Q: The target is a lipid-binding hydrolase from Bacteroidaceae.

Target sequence: MKKYIFLLFSVLAFALTACNKETEPGGTAVEKMAGEWVVKSEGVNDGEWFTVRTYNTASNVATEMWLEDKGLNYKIKVSVSYDARTFMTVEAVTNTIASKEDAPAPIKIKISEGKVQEGVYETPGGHISDKISFTVEADGQTYKVEGFRRTGFEEDNVI

Starting minibinder: MKVKGLKIYYDKKIYMYRVVLEWEDEDKGESGKIYAGLDLSKKEVKEFTQKVLEVLENGELDEEDLDEIFDEYDVNDEDYKEELKELIRRR

Predicted starting complex, target first:
Amino acid sequence: MKKYIFLLFSVLAFALTACNKETEPGGTAVEKMAGEWVVKSEGVNDGEWFTVRTYNTASNVATEMWLEDKGLNYKIKVSVSYDARTFMTVEAVTNTIASKEDAPAPIKIKISEGKVQEGVYETPGGHISDKISFTVEADGQTYKVEGFRRTGFEEDNVI
Amino acid sequence: MKVKGLKIYYDKKIYMYRVVLEWEDEDKGESGKIYAGLDLSKKEVKEFTQKVLEVLENGELDEEDLDEIFDEYDVNDEDYKEELKELIRRR
């Protein structure tokens, strides 16, 4: 037991170290639209900044991605038009996050007017980053969400 | 079916660990890659992934054990879980 645990740990740690210095050749299928985003929406989080993430699904295809929203508490697949840098849901989709008494979540989500625009957002710290914007309908309520790709600068850590 | 390779790395663009699992099914002449983003700490990623590999490699563990592992770490990725279940079915 001790020998197997030590060997497995060594192999995993070695792989993690090596992978931290390498990027996947060509990146993921939605690389240019993937990110962690610092966003705002009137009526969400008392108007304060919150986090959204976009990234490839398990199949890693350019026609879909995950959209995860920490402000409205949903995670869904969206349809992607990668060349246009746009995303949407064709119709309302079921939230993959289950609603709980102590952690309420919307049941149905519809996304429209999703767009990623490179290099057009001036961050709170005065840096230039990419913009994400979309309209979300969550259980019949509509929110316009807009913000920037998280930077590595301390003055942009507004969450 | 066997796990042919495994990459785990922190992706600074999405601020999450990524896993790329390579698999091969010699009997059917098929192979592929499964991708996941894990919103877990470095320690949790290692523990979770080790348990997933144990399910894939131990014929006495099944899809319900995989469900329990995903629940234990609060991993909400139904695509990743279903892809892993397909590998369990190939054993």
């Amino acid at each position: 037991m001790k020998k197997y645990i030590f060997l497995l740990f060594s192999v995993l740690a070695f792989a993690l170290t090596a992978c931290n210095k390498e990027t996947e050749p060509g990146g993921t299928a939605v690389e240019k639209m993937a990110g962690e985003w610092v966003v705002k929406s009137e009526g969400v989080n008392d108007g304060e900044w919150f986090t959204v993430r976009t990234y490839n699904t398990a199949s890693n295809v350019a026609t879909e991605m995950w959209l995860e929203d920490k402000g409205l508490n949903y995670k869904i697949k969206v349809s992607v038009s990668y060349d246009a840098r746009t995303f949407m849901t064709v119709e309302a989709v079921t939230n993959t996050i289950a609603s709980k008494e102590d952690a309420p979540a919307p049941i149905k989500i519809k996304i429209s007017e999703g767009k990623v625009q490179e290099g057009v957002y001036e961050t709170p710290g005065g840096h230039i980053s990419d913009k994400i914007s979309f309209t979300v309908e969550a259980d019949g309520q509509t929110y316009k969400v807009e913000g920037f790709r998280r930077t590595g600068f301390e003055e942009d850590n507004v969450i | 079916m066997k796990v042919k390779g495994l990459k785990i790395y922190y992706d600074k663009k999405i601020y999450m660990y990524r896993v790329v699992l390579e698999w091969e099914d010699e009997d059917k002449g098929e192979s592929g890659k499964i991708y996941a983003g894990l919103d877990l700490s470095k320690k949790e990623v290692k523990e979770f992934t080790q348990k997933v590999l144990e399910v894939l490699e131990n014929g006495e563990l099944d899809e319900e054990d995989l469900d329990e592992i995903f629940d234990e770490y609060d991993v909400n990725d139904e695509d990743y879980k279903e892809e892993l279940k397909e590998l369990i079915r190939r054993r």

A: The structures and binding effects described here may be plausible, but all are computed, not measured.

Q: What happens to the binder with isoleucine in place of Lys7, glutamine in place of Asp79 and methionine in place of Glu83?

A: Lys7 forms a salt bridge with target Glu24. Asp79 pairs with target Lys77, beside Trp66 and Glu64, while Glu83 grazes target Ala58 and Ser59. The mutant is predicted to be very harmful, and no reliable complex emerges. Losing two salt bridges may explain it.

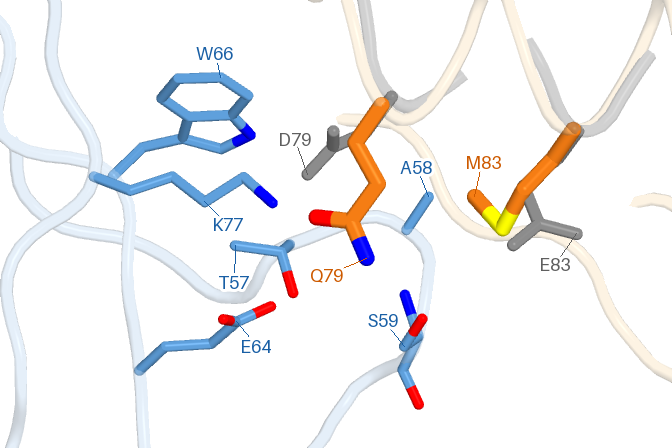
Gln79 and Met83 overlaid on the parent pose near target Ala58, Trp66 and Lys77, with old side chains gray, new ones orange and target residues blue. The close-ups each come from a single predicted structure, whose polar contacts are dashed; the text goes by what most predictions agree on, which may be fewer bonds.

Q: What about methionine in place of Ile8, valine in place of Met16 and isoleucine in place of Lys33?

A: These strand residues meet the target at Leu16, at Arg53 and Tyr55, and faintly at Ala58, respectively. Great harm is predicted, again without a trustworthy pose. Valine may be too short to replace Met16, but the three effects cannot be separated.

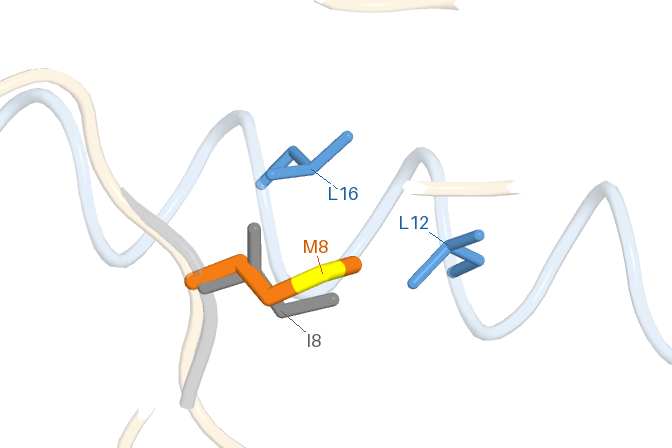
Methionine in place of Ile8, overlaid on the parent pose near target Leu12 and Leu16.

Q: And alanine in place of Tyr15, with glutamate in place of Tyr35?

A: Tyr15 rests against target Glu36 and Arg150. Tyr35 lies against target Ala58 and Asn60, sharing a backbone hydrogen bond with Ala58. This pair is predicted to be harmful. Ala15 keeps only Glu36, and Glu35 loses the hydrogen bond and most of the packing, which probably outweighs contacts gained elsewhere.

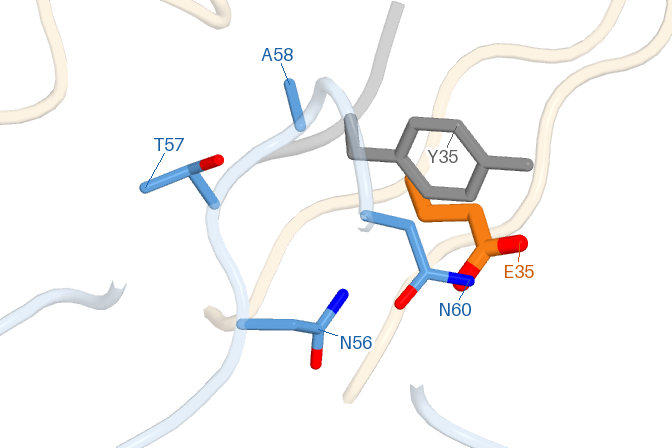
Glutamate in place of Tyr35, near target Asn56, Ala58 and Asn60.

Q: How does arginine in place of Lys13 fare with alanine in place of Gly37?

A: Lys13, in a loop, makes a salt bridge with target Glu31 and a backbone hydrogen bond with Glu36. Gly37 skims target Tyr55. The change is predicted to be severely harmful. The binder shifts, neither new residue holds a contact, and hydrogen bonds to target Asn56 and Lys75 vanish. Both replacements are larger, so crowding is possible.

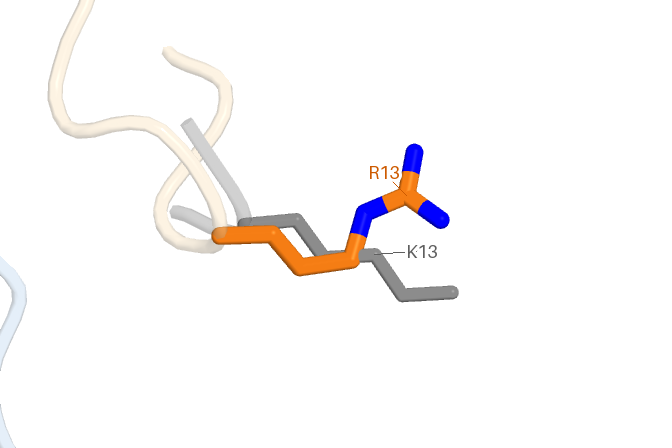
Arginine in place of Lys13, with the old binder overlaid on the new pose and no target residue near enough to draw.

Q: Suppose we put glutamate in place of Tyr15 and glycine in place of Lys33?

A: Tyr15 covers target Glu36 and Arg150, while Lys33 just reaches Ala58. These mutations are predicted to be highly harmful. Glu15 gains a salt bridge with target Arg150 but sits against the like-charged Glu36. Gly33 retains the faint contact, though flexible glycine may weaken its strand.

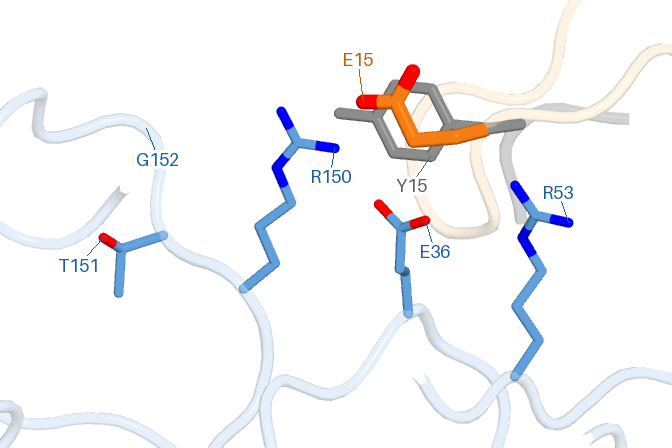
Glutamate in place of Tyr15, near target Glu36 and Arg150.

Q: What comes of glutamine in place of Arg18 and aspartate in place of Asn76?

A: Arg18 hydrogen-bonds to target Asn56, and Asn76, in a loop, makes a backbone hydrogen bond to target Lys75. The pair is predicted to be helpful, and both mutations enter the parent sequence. Gln18 keeps its bond without the charge. Asp76 only brushes Lys75, though their opposite charges may attract. Binder Glu54 also gains target Leu7, while binder Tyr9 leaves Glu24.

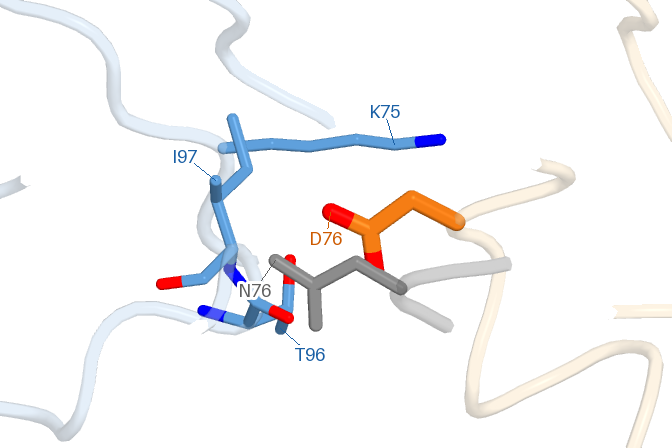
Aspartate in place of Asn76, near target Lys75, Thr96 and Ile97.

Q: On that parent, what about threonine in place of Tyr10, isoleucine in place of Lys13 and leucine in place of Ile69?

A: Lys13 now lies against target Glu31 and Ala34, near Arg149. Tyr10 and Ile69 make glancing contact with target Glu22 and Tyr4, respectively. The prediction is very harmful. The pose moves: Thr10 meets target Pro25 and Gly26, Ile13 scarcely reaches Glu36, and binder helix contacts with Leu7 and Val11 disappear. Lys13 may help position the binder, although it never changes alone.

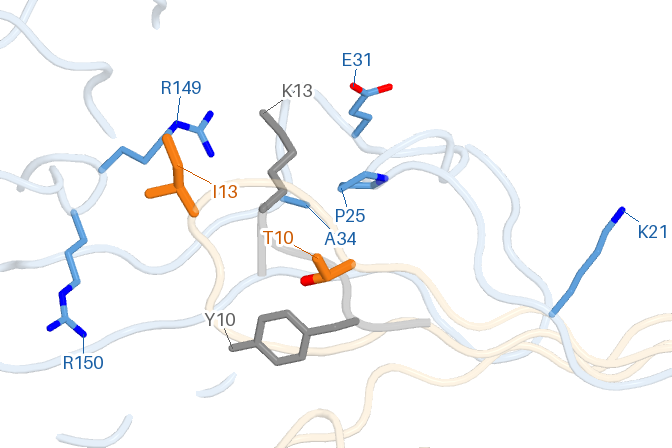
Isoleucine in place of Lys13 and threonine in place of Tyr10, near target Pro25, Glu31 and Ala34.

Q: And valine in place of both Ile14 and Ile34?

A: Ile14 nestles against target Ala34, Gly35 and Tyr55, with a backbone hydrogen bond to Arg53. Ile34 grazes target Ala58. The mutations are predicted to be harmless, but the parent sequence stays. Both valines preserve these contacts, probably because they remain branched and hydrophobic.

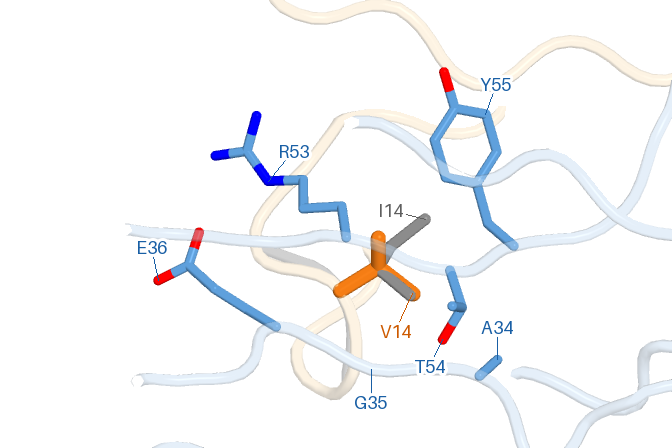
Valine in place of Ile14, near target Ala34, Gly35, Arg53 and Tyr55.

Q: What about arginine in place of Gln18, plus tyrosine in place of Lys33?

A: Gln18 bonds to target Asn56, and Lys33 skims Ala58. This mutant is predicted to be strongly harmful. The binder shifts, leaving Arg18 without a lasting partner and Tyr33 brushing target Tyr55. Since the starting design accommodates Arg18, the bulky tyrosine may contribute.

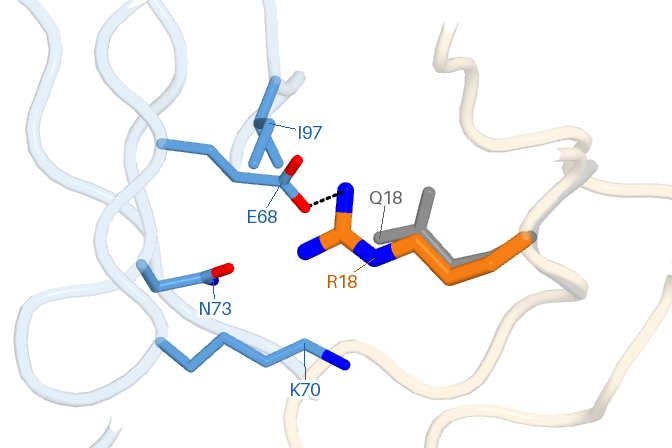
Arginine in place of Gln18, with the old binder overlaid on the new pose, near target Glu68, Lys70 and Asn73.

Q: How about aspartate in place of Tyr15 and leucine in place of Glu78?

A: Tyr15 contacts target Glu36 and Arg150, whereas Glu78 has no regular partner. The pair is predicted to be harmless and is not adopted. Asp15 remains near the acidic Glu36 but bridges to target Arg53, and Leu78 meets target Thr96. These gains may offset the lost ring.

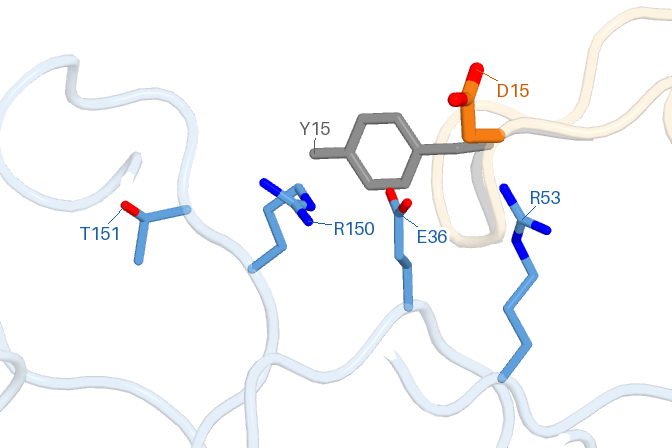
Aspartate in place of Tyr15, near target Glu36, Arg53 and Arg150.

Q: And aspartate in place of Ile14, with leucine in place of Tyr15?

A: Ile14 occupies the target patch of Ala34, Gly35 and Tyr55, with Tyr15 alongside at Glu36 and Arg150. The result is predicted to be very harmful, with no dependable pose. Burying a charge in that largely nonpolar patch is probably costly, and leucine may add to the damage.

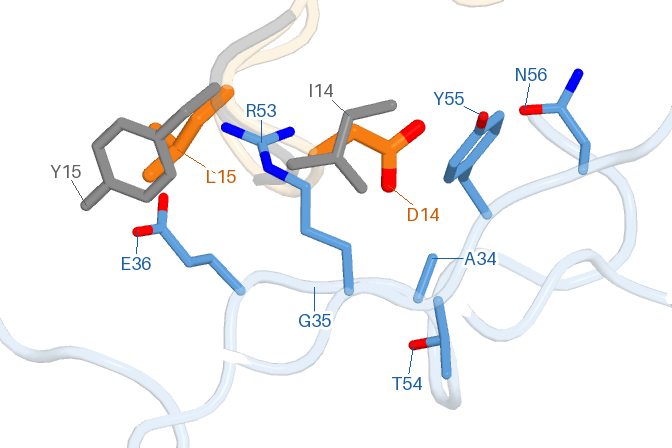
Aspartate in place of Ile14 and leucine in place of Tyr15, near target Ala34, Glu36 and Tyr55.

Q: What follows from glutamate in place of Asp39, glutamine in place of Glu54 and leucine in place of Asp65?

A: Asp39 and Asp65 form salt bridges with target Arg53 and Lys3, respectively. Glu54 touches target Leu7 and bonds to the Leu8 backbone. The set is predicted to be harmless, leaving the parent sequence unchanged. Glu39 reaches both Arg53 and Lys70 on the target, though near Glu68, while Gln54 and Leu65 lose their partners. Either those helix contacts matter little or the added bridge compensates.

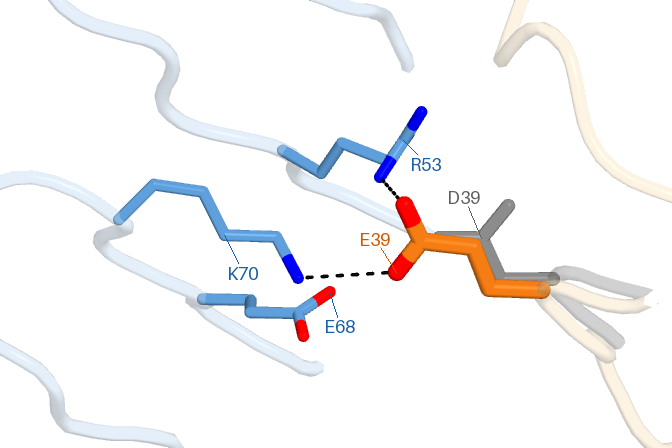
Glutamate in place of Asp39, near target Arg53, Glu68 and Lys70.

Q: What if phenylalanine in place of Leu6 joins arginine in place of Gln18 and tyrosine in place of Lys33?

A: Leu6 and Lys33 lightly touch target Ala18 and Ala58, respectively, and Gln18 bonds to Asn56. The trio is predicted to be very harmful. Phe6 settles against Ala18 and Arg18 keeps the bond, yet the pose shifts. Phenylalanine apparently cannot rescue the other two mutations.

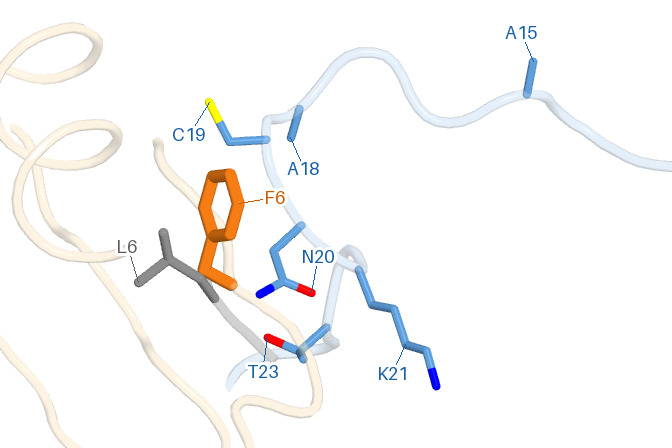
Phenylalanine in place of Leu6, near target Ala15, Ala18 and Cys19.

Q: And leucine in place of Tyr15, Met16 and Glu57 together?

A: Tyr15 meets target Glu36 and Arg150, Met16 meets Arg53 and Tyr55, and Glu57 has no stable contact. This is predicted to be harmful. Leu16 keeps both partners and Leu57 grazes target Val11, but Leu15 loses Arg150, which may account for part of the decline.

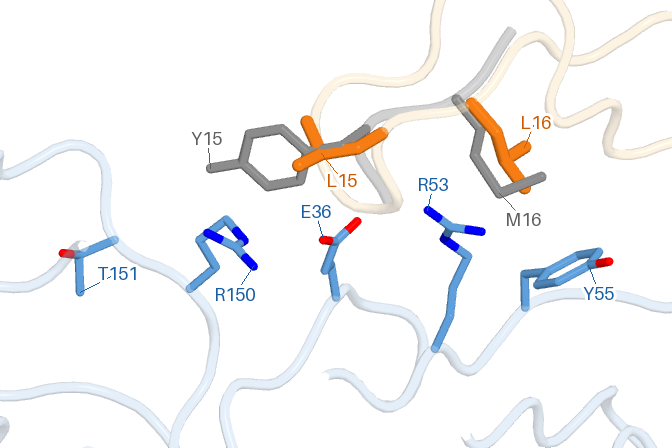
Leucine in place of Tyr15 and Met16, near target Glu36, Arg53, Tyr55 and Arg150.

Q: What about tryptophan in place of Tyr35, methionine in place of Glu83 and lysine in place of Glu86?

A: Tyr35 lies against target Ala58 and Asn60, backbone-bonded to Ala58. Glu83 skims target Ala58 and Ser59, and Glu86 has no consistent partner. The mutant is predicted to be helpful and becomes the parent sequence. Trp35 keeps the tyrosine's contacts, Met83 closes against Ala58, and Lys86 stays free. Binder Asp77 also gains a hydrogen bond to target Trp66. More nonpolar cover around Ala58 is a plausible reason, though no mutation is isolated.

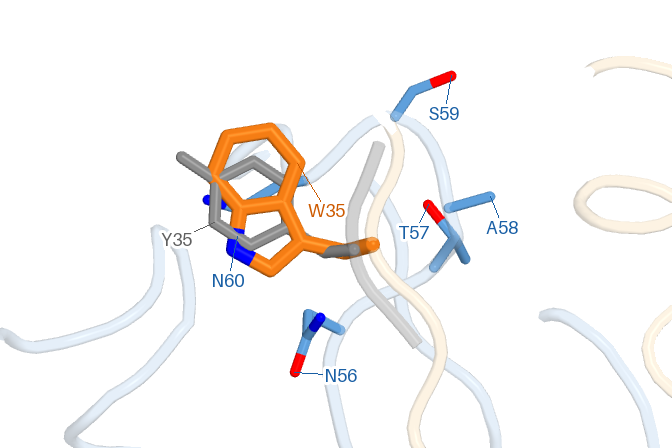
Tryptophan in place of Tyr35, near target Asn56, Ala58 and Asn60.

Q: From there, what about methionine in place of Tyr9 and tyrosine in place of Ile14?

A: Tyr9 lies along target Glu22, Thr23 and Glu24, while Ile14 fills its patch beside Tyr55. The pair is predicted to be severely harmful. In a shifted pose, Met9 loses its partners, and Tyr14 keeps target Ala34 and Gly35 but loses Tyr55 and the Arg53 bond. The ring may be too large for a site that accepts valine.

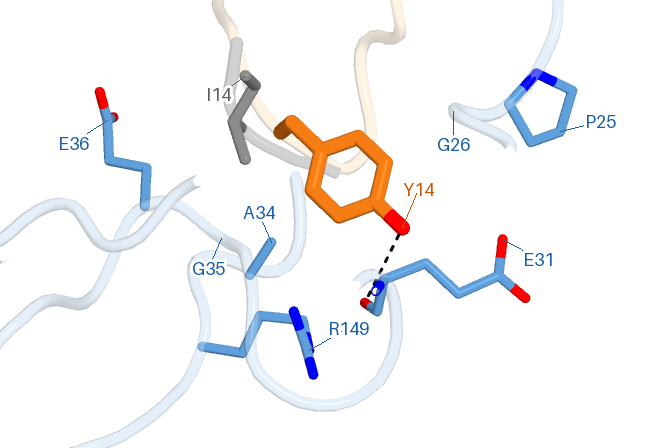
Tyrosine in place of Ile14, near target Ala34, Gly35 and Glu36.

Q: Which design is best overall?

A: The parent sequence carrying Gln18, Trp35, Asp76, Met83 and Lys86, which is predicted to be far better than the start.

Its sequence: MKVKGLKIYYDKKIYMYQVVLEWEDEDKGESGKIWAGLDLSKKEVKEFTQKVLEVLENGELDEEDLDEIFDEYDVDDEDYKEMLKKLIRRR

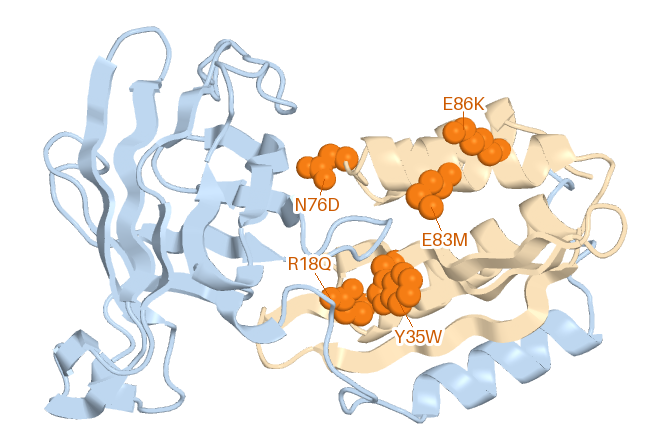
The final complex, with the target pale blue, the binder pale orange and the changed side chains as orange spheres.

Q: What does this target want from a binder?

A: The predictions favor a central stretch of Lys13, a compact branched hydrophobe at 14, tyrosine at 15 and methionine at 16, facing target Glu31, Ala34 to Glu36, Arg53, Tyr55 and Arg150. Aspartate at 15 is tolerated, at least alongside Leu78. They also favor glutamine at 18 for target Asn56, an aromatic at 35 with methionine at 83 around target Ala58, and Tyr9 along target Glu22 to Glu24. Acidic residues at 39, 76 and 79 pair with target Arg53, Lys75 and Lys77, respectively.

The predictions disfavor charge or a large ring at 14, alanine, leucine or glutamate at 15, glutamate at 35, and replacing Lys13 or Lys33. Every mutant has several mutations, so each preference remains an inference.